The target is an acyl carrier protein from Streptosporangiales, possibly a single domain of it.

Target sequence: MTISLNDMVEIWREVLMVDDVGPRSDFFDLGGHSLTATRIVQRVEQACGVRLPVSAVHDHPTPEALTALLGTPRFTGR

Starting antibody Fv, numbered sequentially along each chain: VH: QVQLVQSGAEVKKPGSSVKVSCEASGVTFDNDTVSWVRQAPGQGLEWMGGILPISGRTNYAQKFQGRVTITADGLTSTVYMELSRLRSEDTAVYFCARESYYDGPAPFGMDIWGQGTMVTVSA VL: DIQMTQSPSSLSASVGDRVTITCRASQSILRTLNWYQQKPGKAPSLLIFSASNLQSGVPSRFSGSGSGTDFTLTISSLQPEDFATYYCQQTFRSPYTFGQGTKVEIK

The predicted pose of the binder on its target:
């Protein structure tokens, strides 16, 4: 099961409780912090079964960047 | 052990407002999302809205937008729900619930619920 | 809003029966589906989260399955304490809507 960019944007909207989230919205600009980063990782796991490290949100701080990370061989099971 | 303790039953007249409290017992809020869910007599569950207490950010079901206000007081570990312009169809049990999800591999649903607060709106 | 439709609305079964309750979402919610049990006069309690994960303390006779739009709660061998109303809930997009409920009665 894969997660789309639109699904990732929705996850961010719901976790951060911010309506105006786009593909390149910055996690820190939206008021994100370590606990909300943890909740994003948990929601990604809930939605598609992939467990990301919390640092992935810090290192890839946009929905587009985090979705692209999920598409790499490391996370697609190759 | 974490518990959510709600304020007591209320009887209200149409057109008035009610404010129900939901206090976390045993721990402070840890950035859990807290939701309000109501249940009219003999009816199902209806999600009204939620709050992320650390930021104070809220979302509301469109049906209640403009009538419901959810707030949090981190100092007292208490979340409040206020519903204005009450009508007889607002008669229901109002529950608060939180998603207690800390350091774990899998998310939980609403695993901690308050005992419910009966609000009766009658002329 | 995402609508959640449960089936059946009520059922009667004997102790030991296998009971199946279904929940259908109006659009894909991936695996963001929870099941709750509610007994009269009580708050709901969480049974299943993320479609298939059993909440701590819930008997193993309860199980959940599905993804996307179609989900199932199964009670493998109905017990007298399972007399309750069961609700599904999606948490993919607010408002986090519930199904209308399924009342399970023991004969």
């Amino acid at each position: 099961m894969t997660i789309s960019l639109n699904d990732m944007v929705e996850i961010w909207r719901e976790v951060l409780m911010v309506d105006d989230v786009g593909p390149r919205s910055d996690f820190f600009d939206l008021g994100g912090h370590s606990l909300t980063a943890t909740r994003i990782v948990q929601r990604v796991e809930q939605a598609c079964g992939v467990r990301l490290p919390v640092s992935a949100v810090h290192d890839h701080p946009t929905p587009e960047a985090l979705t692209a990370l999920l598409g790499t061989p490391r996370f697609t099971g190759r | 052990q974490v518990q959510l303790v709600q304020s007591g039953a209320e009887v209200k007249k149409p057109g008035s407002s009610v404010k129900v409290s939901c206090e976390a017992s045993g721990v402070t809020f840890d950035n859990d999302t807290v939701s309000w869910v109501r249940q009219a007599p003999g009816q199902g569950l209806e999600w009204m809205g939620g709050i992320l207490p650390i930021s104070g950010r809220t979302n509301y079901a469109q049906k209640f937008q403009g009538r419901v206000t959810i707030t949090a007081d981190g100092l007292t570990s208490t979340v409040y729900m206020e519903l204005s312009r009450l009508r007889s169809e607002d008669t229901a049990v109002y529950f608060c619930a939180r998603e207690s999800y800390y350091d774990g591999p899998a998310p939980f649903g609403m695993d901690i619920w308050g005992q419910g607060t009966m609000v009766t709106v009658s002329a | 809003d995402i609508q959640m439709t449960q089936s059946p609305s009520s059922l009667s079964a004997s102790v030991g029966d296998r009971v199946t309750i279904t929940c259908r979402a109006s659009q894909s919610i991936l695996r963001t589906l929870n099941w709750y049990q509610q007994k009269p006069g009580k708050a709901p309690s969480l049974l299943i989260f993320s479609a298939s994960n059993l909440q701590s303390g819930v008997p193993s006779r309860f199980s959940g399955s599905g993804s996307g739009t179609d989900f199932t709660l199964t009670i493998s061998s109905l017990q007298p304490e399972d007399f309750a109303t069961y609700y599904c809930q999606q948490t993919f997009r607010s408002p986090y809507t519930f199904g209308q409920g399924t009342k399970v009665e023991i004969k």

All structures here are computed, and every effect on binding is a prediction drawn from the modelled interface, not a measurement.

## Trial 1

In VL R31K + R93W, R31 only grazes the target around Q46, while R93 packs against target E10 and forms a salt bridge with it.

Introducing the pair sharply decreases predicted affinity, and the starting sequence remains the working design. No reliable pose emerges. Tryptophan cannot pair with the charge on E10, which is a plausible cause.

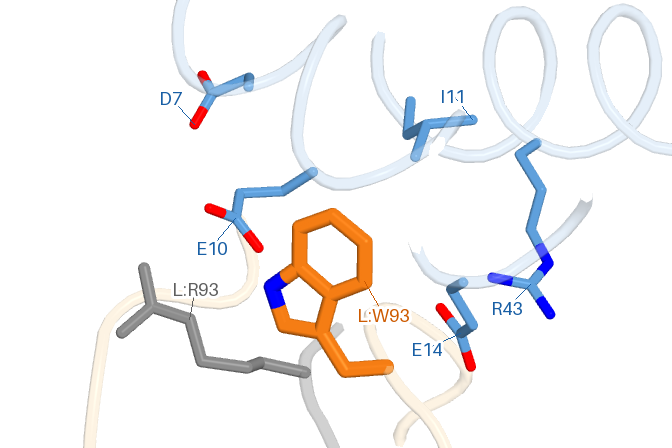
VL R93W near target D7, E10, E14 and R43, with the old side chain gray, the new one orange and target residues blue. Here and below, any dashes link polar atoms that lie close in one sampled model; the description keeps to bonds found in a majority of the models.

## Trial 2

VH G104K + VL R31K changes two peripheral residues: G104 brushes target Q42 and R51, and R31 brushes E45 through G49.

The pair renders the binder neither more nor less potent in the prediction and is not kept. Both lysines stay marginal, and target R39 trades its bonds with VH E99 for a hydrogen bond with VH T33. Tolerance of R31K here points to R93W as the likelier problem in trial 1.

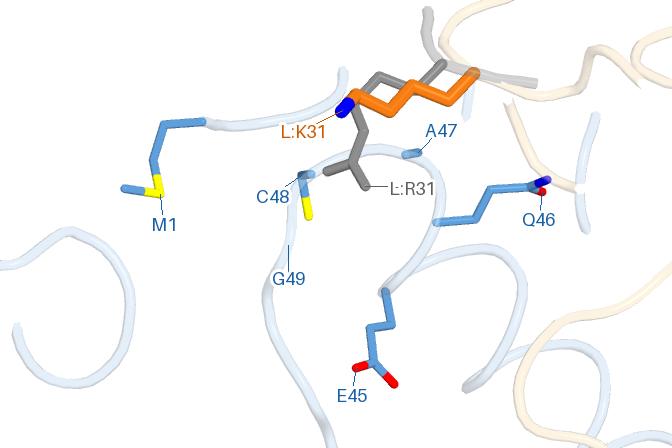
VL R31K beside target E45 through G49.

## Trial 3

In VL N34R + T91K, N34 lies at the edge of target Q46, and T91 makes a backbone hydrogen bond with target R43.

With the working design as the baseline, the pair greatly lowers predicted affinity and is dropped. The model finds no convincing pose. Long, positive side chains may crowd this spot and repel R43.

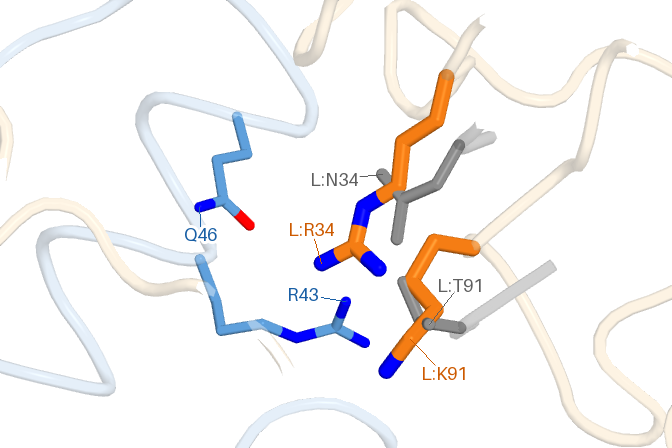
VL T91K + N34R with target R43 and Q46.

## Trial 4

VH L52H + I54F alters CDR-H2, where L52 packs against target M17 and I54 skims target H33.

The pair is expected to weaken the complex and is set aside. The pose is uncertain, but a polar histidine may suit methionine less well than leucine does, or the rings may be too bulky.

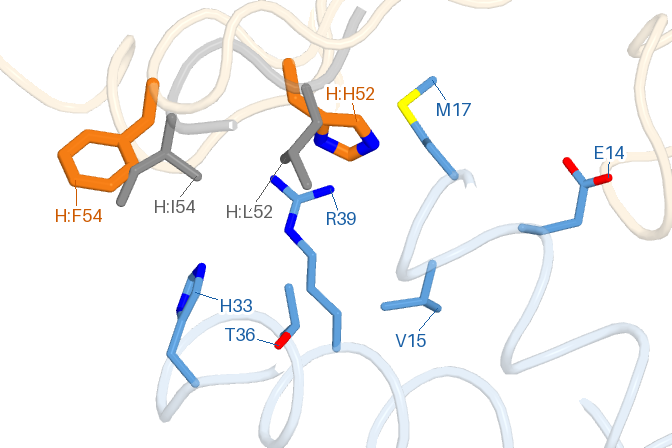
VH L52H + I54F near target M17, H33 and T36.

## Trial 5

VH L52I + VL S94R replaces the leucine on target M17 and a serine that hydrogen-bonds to target E14.

Predicted affinity holds, and the working design is unchanged. I52 preserves the hydrophobic contact. R94 forms salt bridges with target E14 and D19, bonds to the R13 backbone and lies against M17, while VH E99 loses its backbone bond to target R39. The added contacts bring no net gain in this combination.

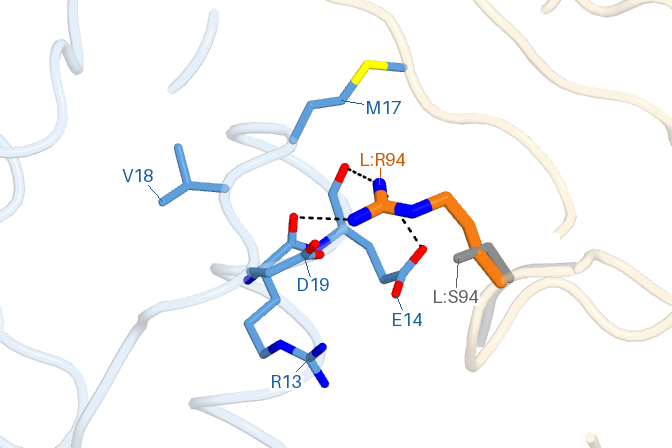
VL S94R with target R13, E14, M17 and D19.

## Trial 6

VH S55D + VL S94R changes the serine bonded to target E14 again, this time with S55, which has no steady target contact.

Introducing the pair greatly increases predicted affinity, and it becomes the working design. D55 hydrogen-bonds to target H33, and R94 pairs with E14 and rests on M17. VH R57 gains a bond to the target G31 backbone and VH F108 packs against target R43, though VH E99 lets go of R39. The contrast with trial 5 suggests that the H33 bond matters, but neither substitution is tested alone.

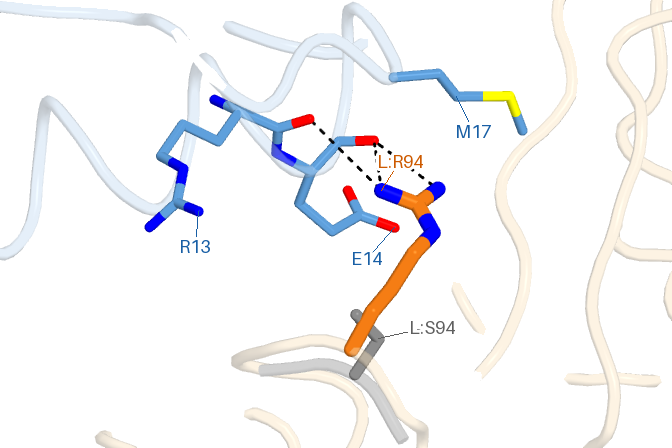
VL S94R with target R13, E14 and M17.

## Trial 7

In VH N31D + P105V, N31 packs against target L35 and makes a backbone hydrogen bond with R39, while P105 has no lasting contact.

The pair renders the binder more potent in the prediction and joins the working design. D31 keeps the R39 bond but leaves L35, and V105 stays off the target. VH Y101 now packs against target V15, Q42 and R43. A negative charge near R39 or a more flexible CDR-H3 could be responsible.

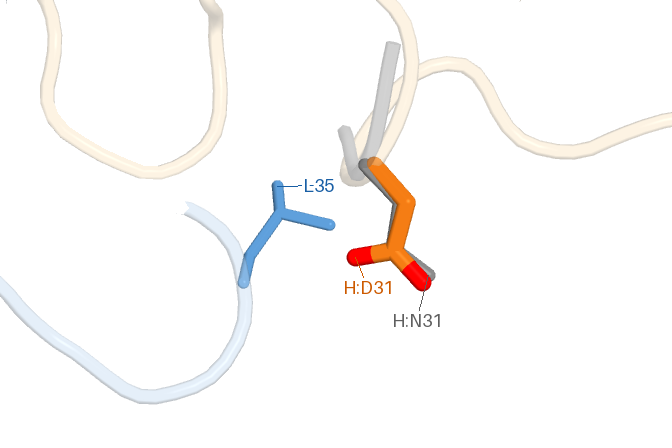
VH N31D beside target L35.

## Trial 8

In VH A106P + F108R, A106 makes no steady contact, whereas F108 lies across target Q42, R43 and Q46.

Against the working design, the pair keeps predicted affinity at baseline and is not adopted. Neither new residue engages the target, and VH Y101 loses target E14 and V15. VH P107 moves onto R43 and Q46, perhaps compensating for the missing ring.

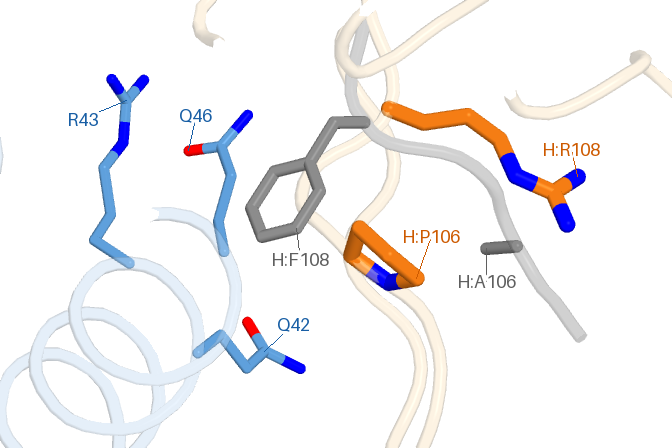
VH F108R + A106P with target Q42, R43 and Q46.

## Trial 9

In VH Y101F + VL L30Y, Y101 hydrogen-bonds to target E14 and packs against V15, R39, Q42 and R43. L30 rests on target D7.

The pair is expected to weaken the complex severely and is discarded. The pose shifts, leaving F101 on R39 alone, while Y30 bonds to D7 and spreads over target M1, I3 and A47. The lost hydroxyl may have anchored CDR-H3, or the larger residue at VL 30 may displace the binder.

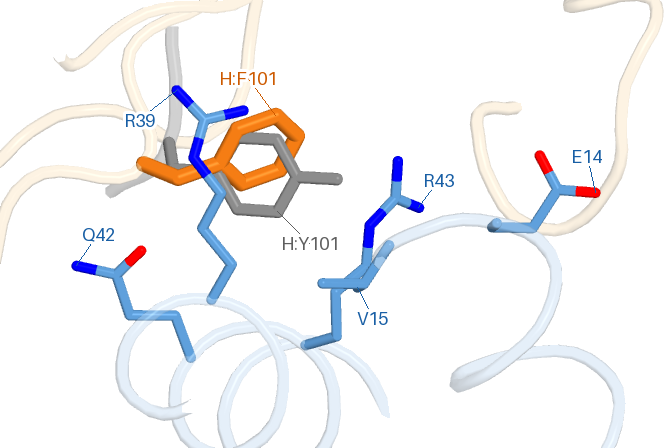
VH Y101F among target E14, V15, R39, Q42 and R43.

## Trial 10

In VH T33E + Y102F, T33 hydrogen-bonds to target R39, and Y102 makes a backbone hydrogen bond with target Q42.

Predicted affinity falls steeply, so the working design stands. E33 lies against target M17 instead of pairing with R39, F102 only grazes Q42, and VH Y101 loses target E14 and V15. A charged group may fit poorly where a small hydroxyl served.

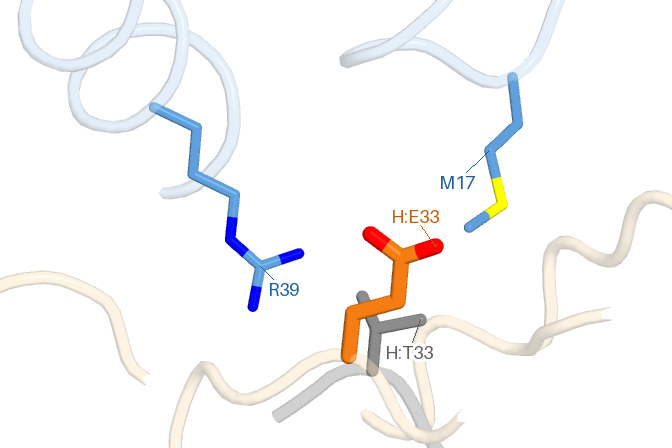
VH T33E with target M17 and R39.

## Trial 11

VH D31V + T33Y replaces two CDR-H1 residues that hydrogen-bond to target R39.

Introducing the pair decreases predicted affinity, and it is not kept. V31 packs against target L35. Y33 bonds to the target V15 backbone and touches V15, M17 and R39, while VH Y101 slips toward L35 and T38. The extra packing apparently cannot replace the polar contacts with R39.

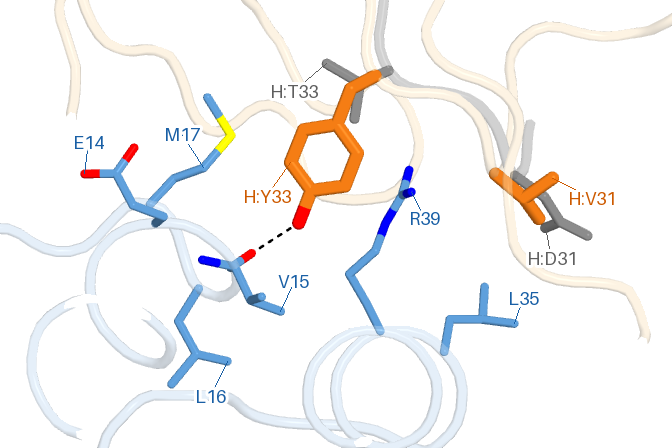
VH T33Y + D31V near target V15, M17, L35 and R39.

## Trial 12

In VH D55L + VL T91L, D55 hydrogen-bonds to target H33 and T91 to target R43.

The pair renders the binder far less potent in the prediction and is dropped. L55 merely brushes H33 and its surroundings, and L91 holds R43 through a backbone bond. Leucine side chains cannot hydrogen-bond, so the loss fits a role for D55, although T91L may contribute.

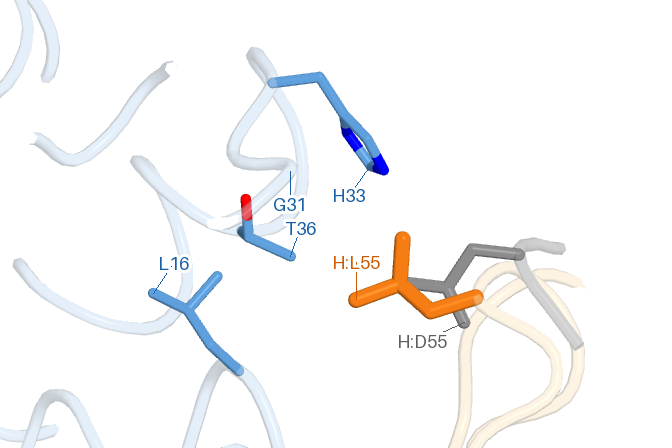
VH D55L near target L16, G31, H33 and T36.

## Trial 13

In VH D103N + F108L, D103 grazes target Q42, and F108 covers Q42, R43 and Q46.

Relative to the working design, the pair greatly lowers predicted affinity and is set aside. N103 has no steady contact, L108 keeps only Q46, and VH Y101 loses target E14, V15 and R43. Trial 8 tolerates removing F108, so the missing ring alone does not explain this. The lost negative charge at 103 may matter.

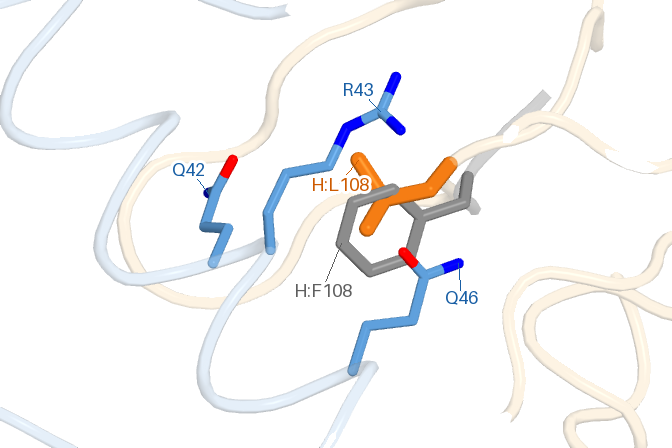
VH F108L with target Q42, R43 and Q46.

## Trial 14

VH Y102G + F108R changes the tyrosine with a backbone bond to target Q42 and the phenylalanine across Q42, R43 and Q46.

The pair is expected to leave the complex about as strong, and is not carried forward. G102 skims Q42 and R108 makes no lasting contact, but VH V105 reaches target E45 and VH P107 reaches Q46. Tolerance of glycine makes T33E the likelier cause in trial 10. VH Y101 again loses target E14 and V15, so that loss alone cannot explain the earlier declines.

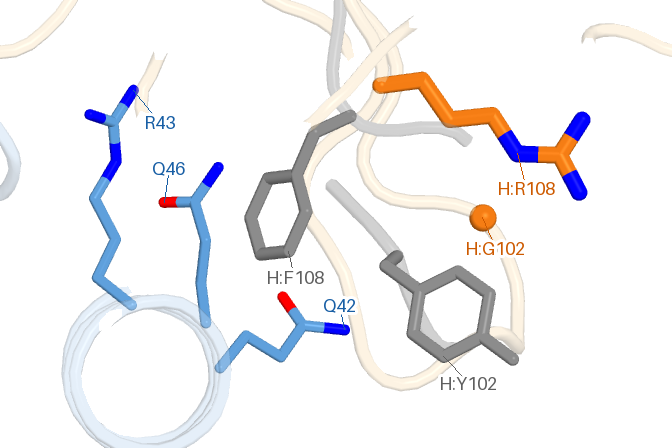
VH F108R + Y102G with target Q42, R43 and Q46.

## Trial 15

In VH D32Q + Y101E, D32 sits at the fringe of target R39, while Y101 bonds to target E14 and packs against V15, R39, Q42 and R43.

Predicted affinity drops sharply, and the pair is discarded. Q32 remains marginal, E101 makes no steady contact, and VH Y102 loses its bond to Q42. Glutamate lacks the ring's packing surface and may be repelled by E14.

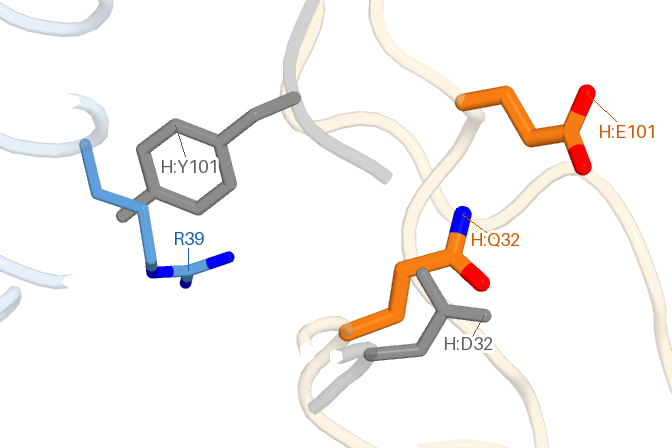
VH Y101E + D32Q near target R39, with the old binder laid onto the new pose.

## The final design

The best design comes from trial 7 and carries VH N31D + S55D + P105V + VL S94R. Its predicted binding is far stronger than that of the start, with moderate confidence in the modelled interface.

Final sequence: VH: QVQLVQSGAEVKKPGSSVKVSCEASGVTFDDDTVSWVRQAPGQGLEWMGGILPIDGRTNYAQKFQGRVTITADGLTSTVYMELSRLRSEDTAVYFCARESYYDGVAPFGMDIWGQGTMVTVSA VL: DIQMTQSPSSLSASVGDRVTITCRASQSILRTLNWYQQKPGKAPSLLIFSASNLQSGVPSRFSGSGSGTDFTLTISSLQPEDFATYYCQQTFRRPYTFGQGTKVEIK

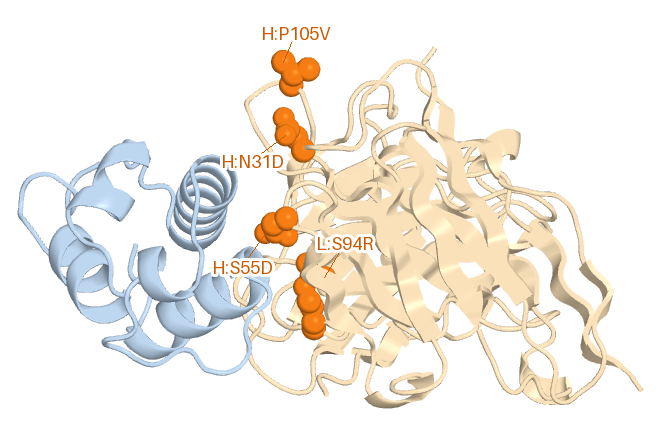
The final complex, with the target pale blue, the binder pale orange and side chains that differ from the start as orange spheres.

## What the predictions favor

The predictions favor arginines at VL 93 and 94 facing target E10 and E14, with VL Y96 also bonding to E14. Around target H33, R39 and R43, they favor short polar or acidic residues: VH D55, D31 and T33, and VL T91. Target M17 suits leucine or isoleucine at VH 52, with VH R57 bonding to the nearby backbone. Tyrosine is preferred at VH 101, where it combines packing with a hydrogen bond.

VL 31 and VH 102, 104, 106 and 108 tolerate some substitutions. The changes to avoid, with the caveat that all are tested in pairs, are removing the charge at VL 93 or VH 55, placing positive side chains at VL 34 and 91, adding rings at VH 52 and 54, enlarging VH T33 and replacing VH Y101. Extra contacts alone do not reliably improve predicted binding.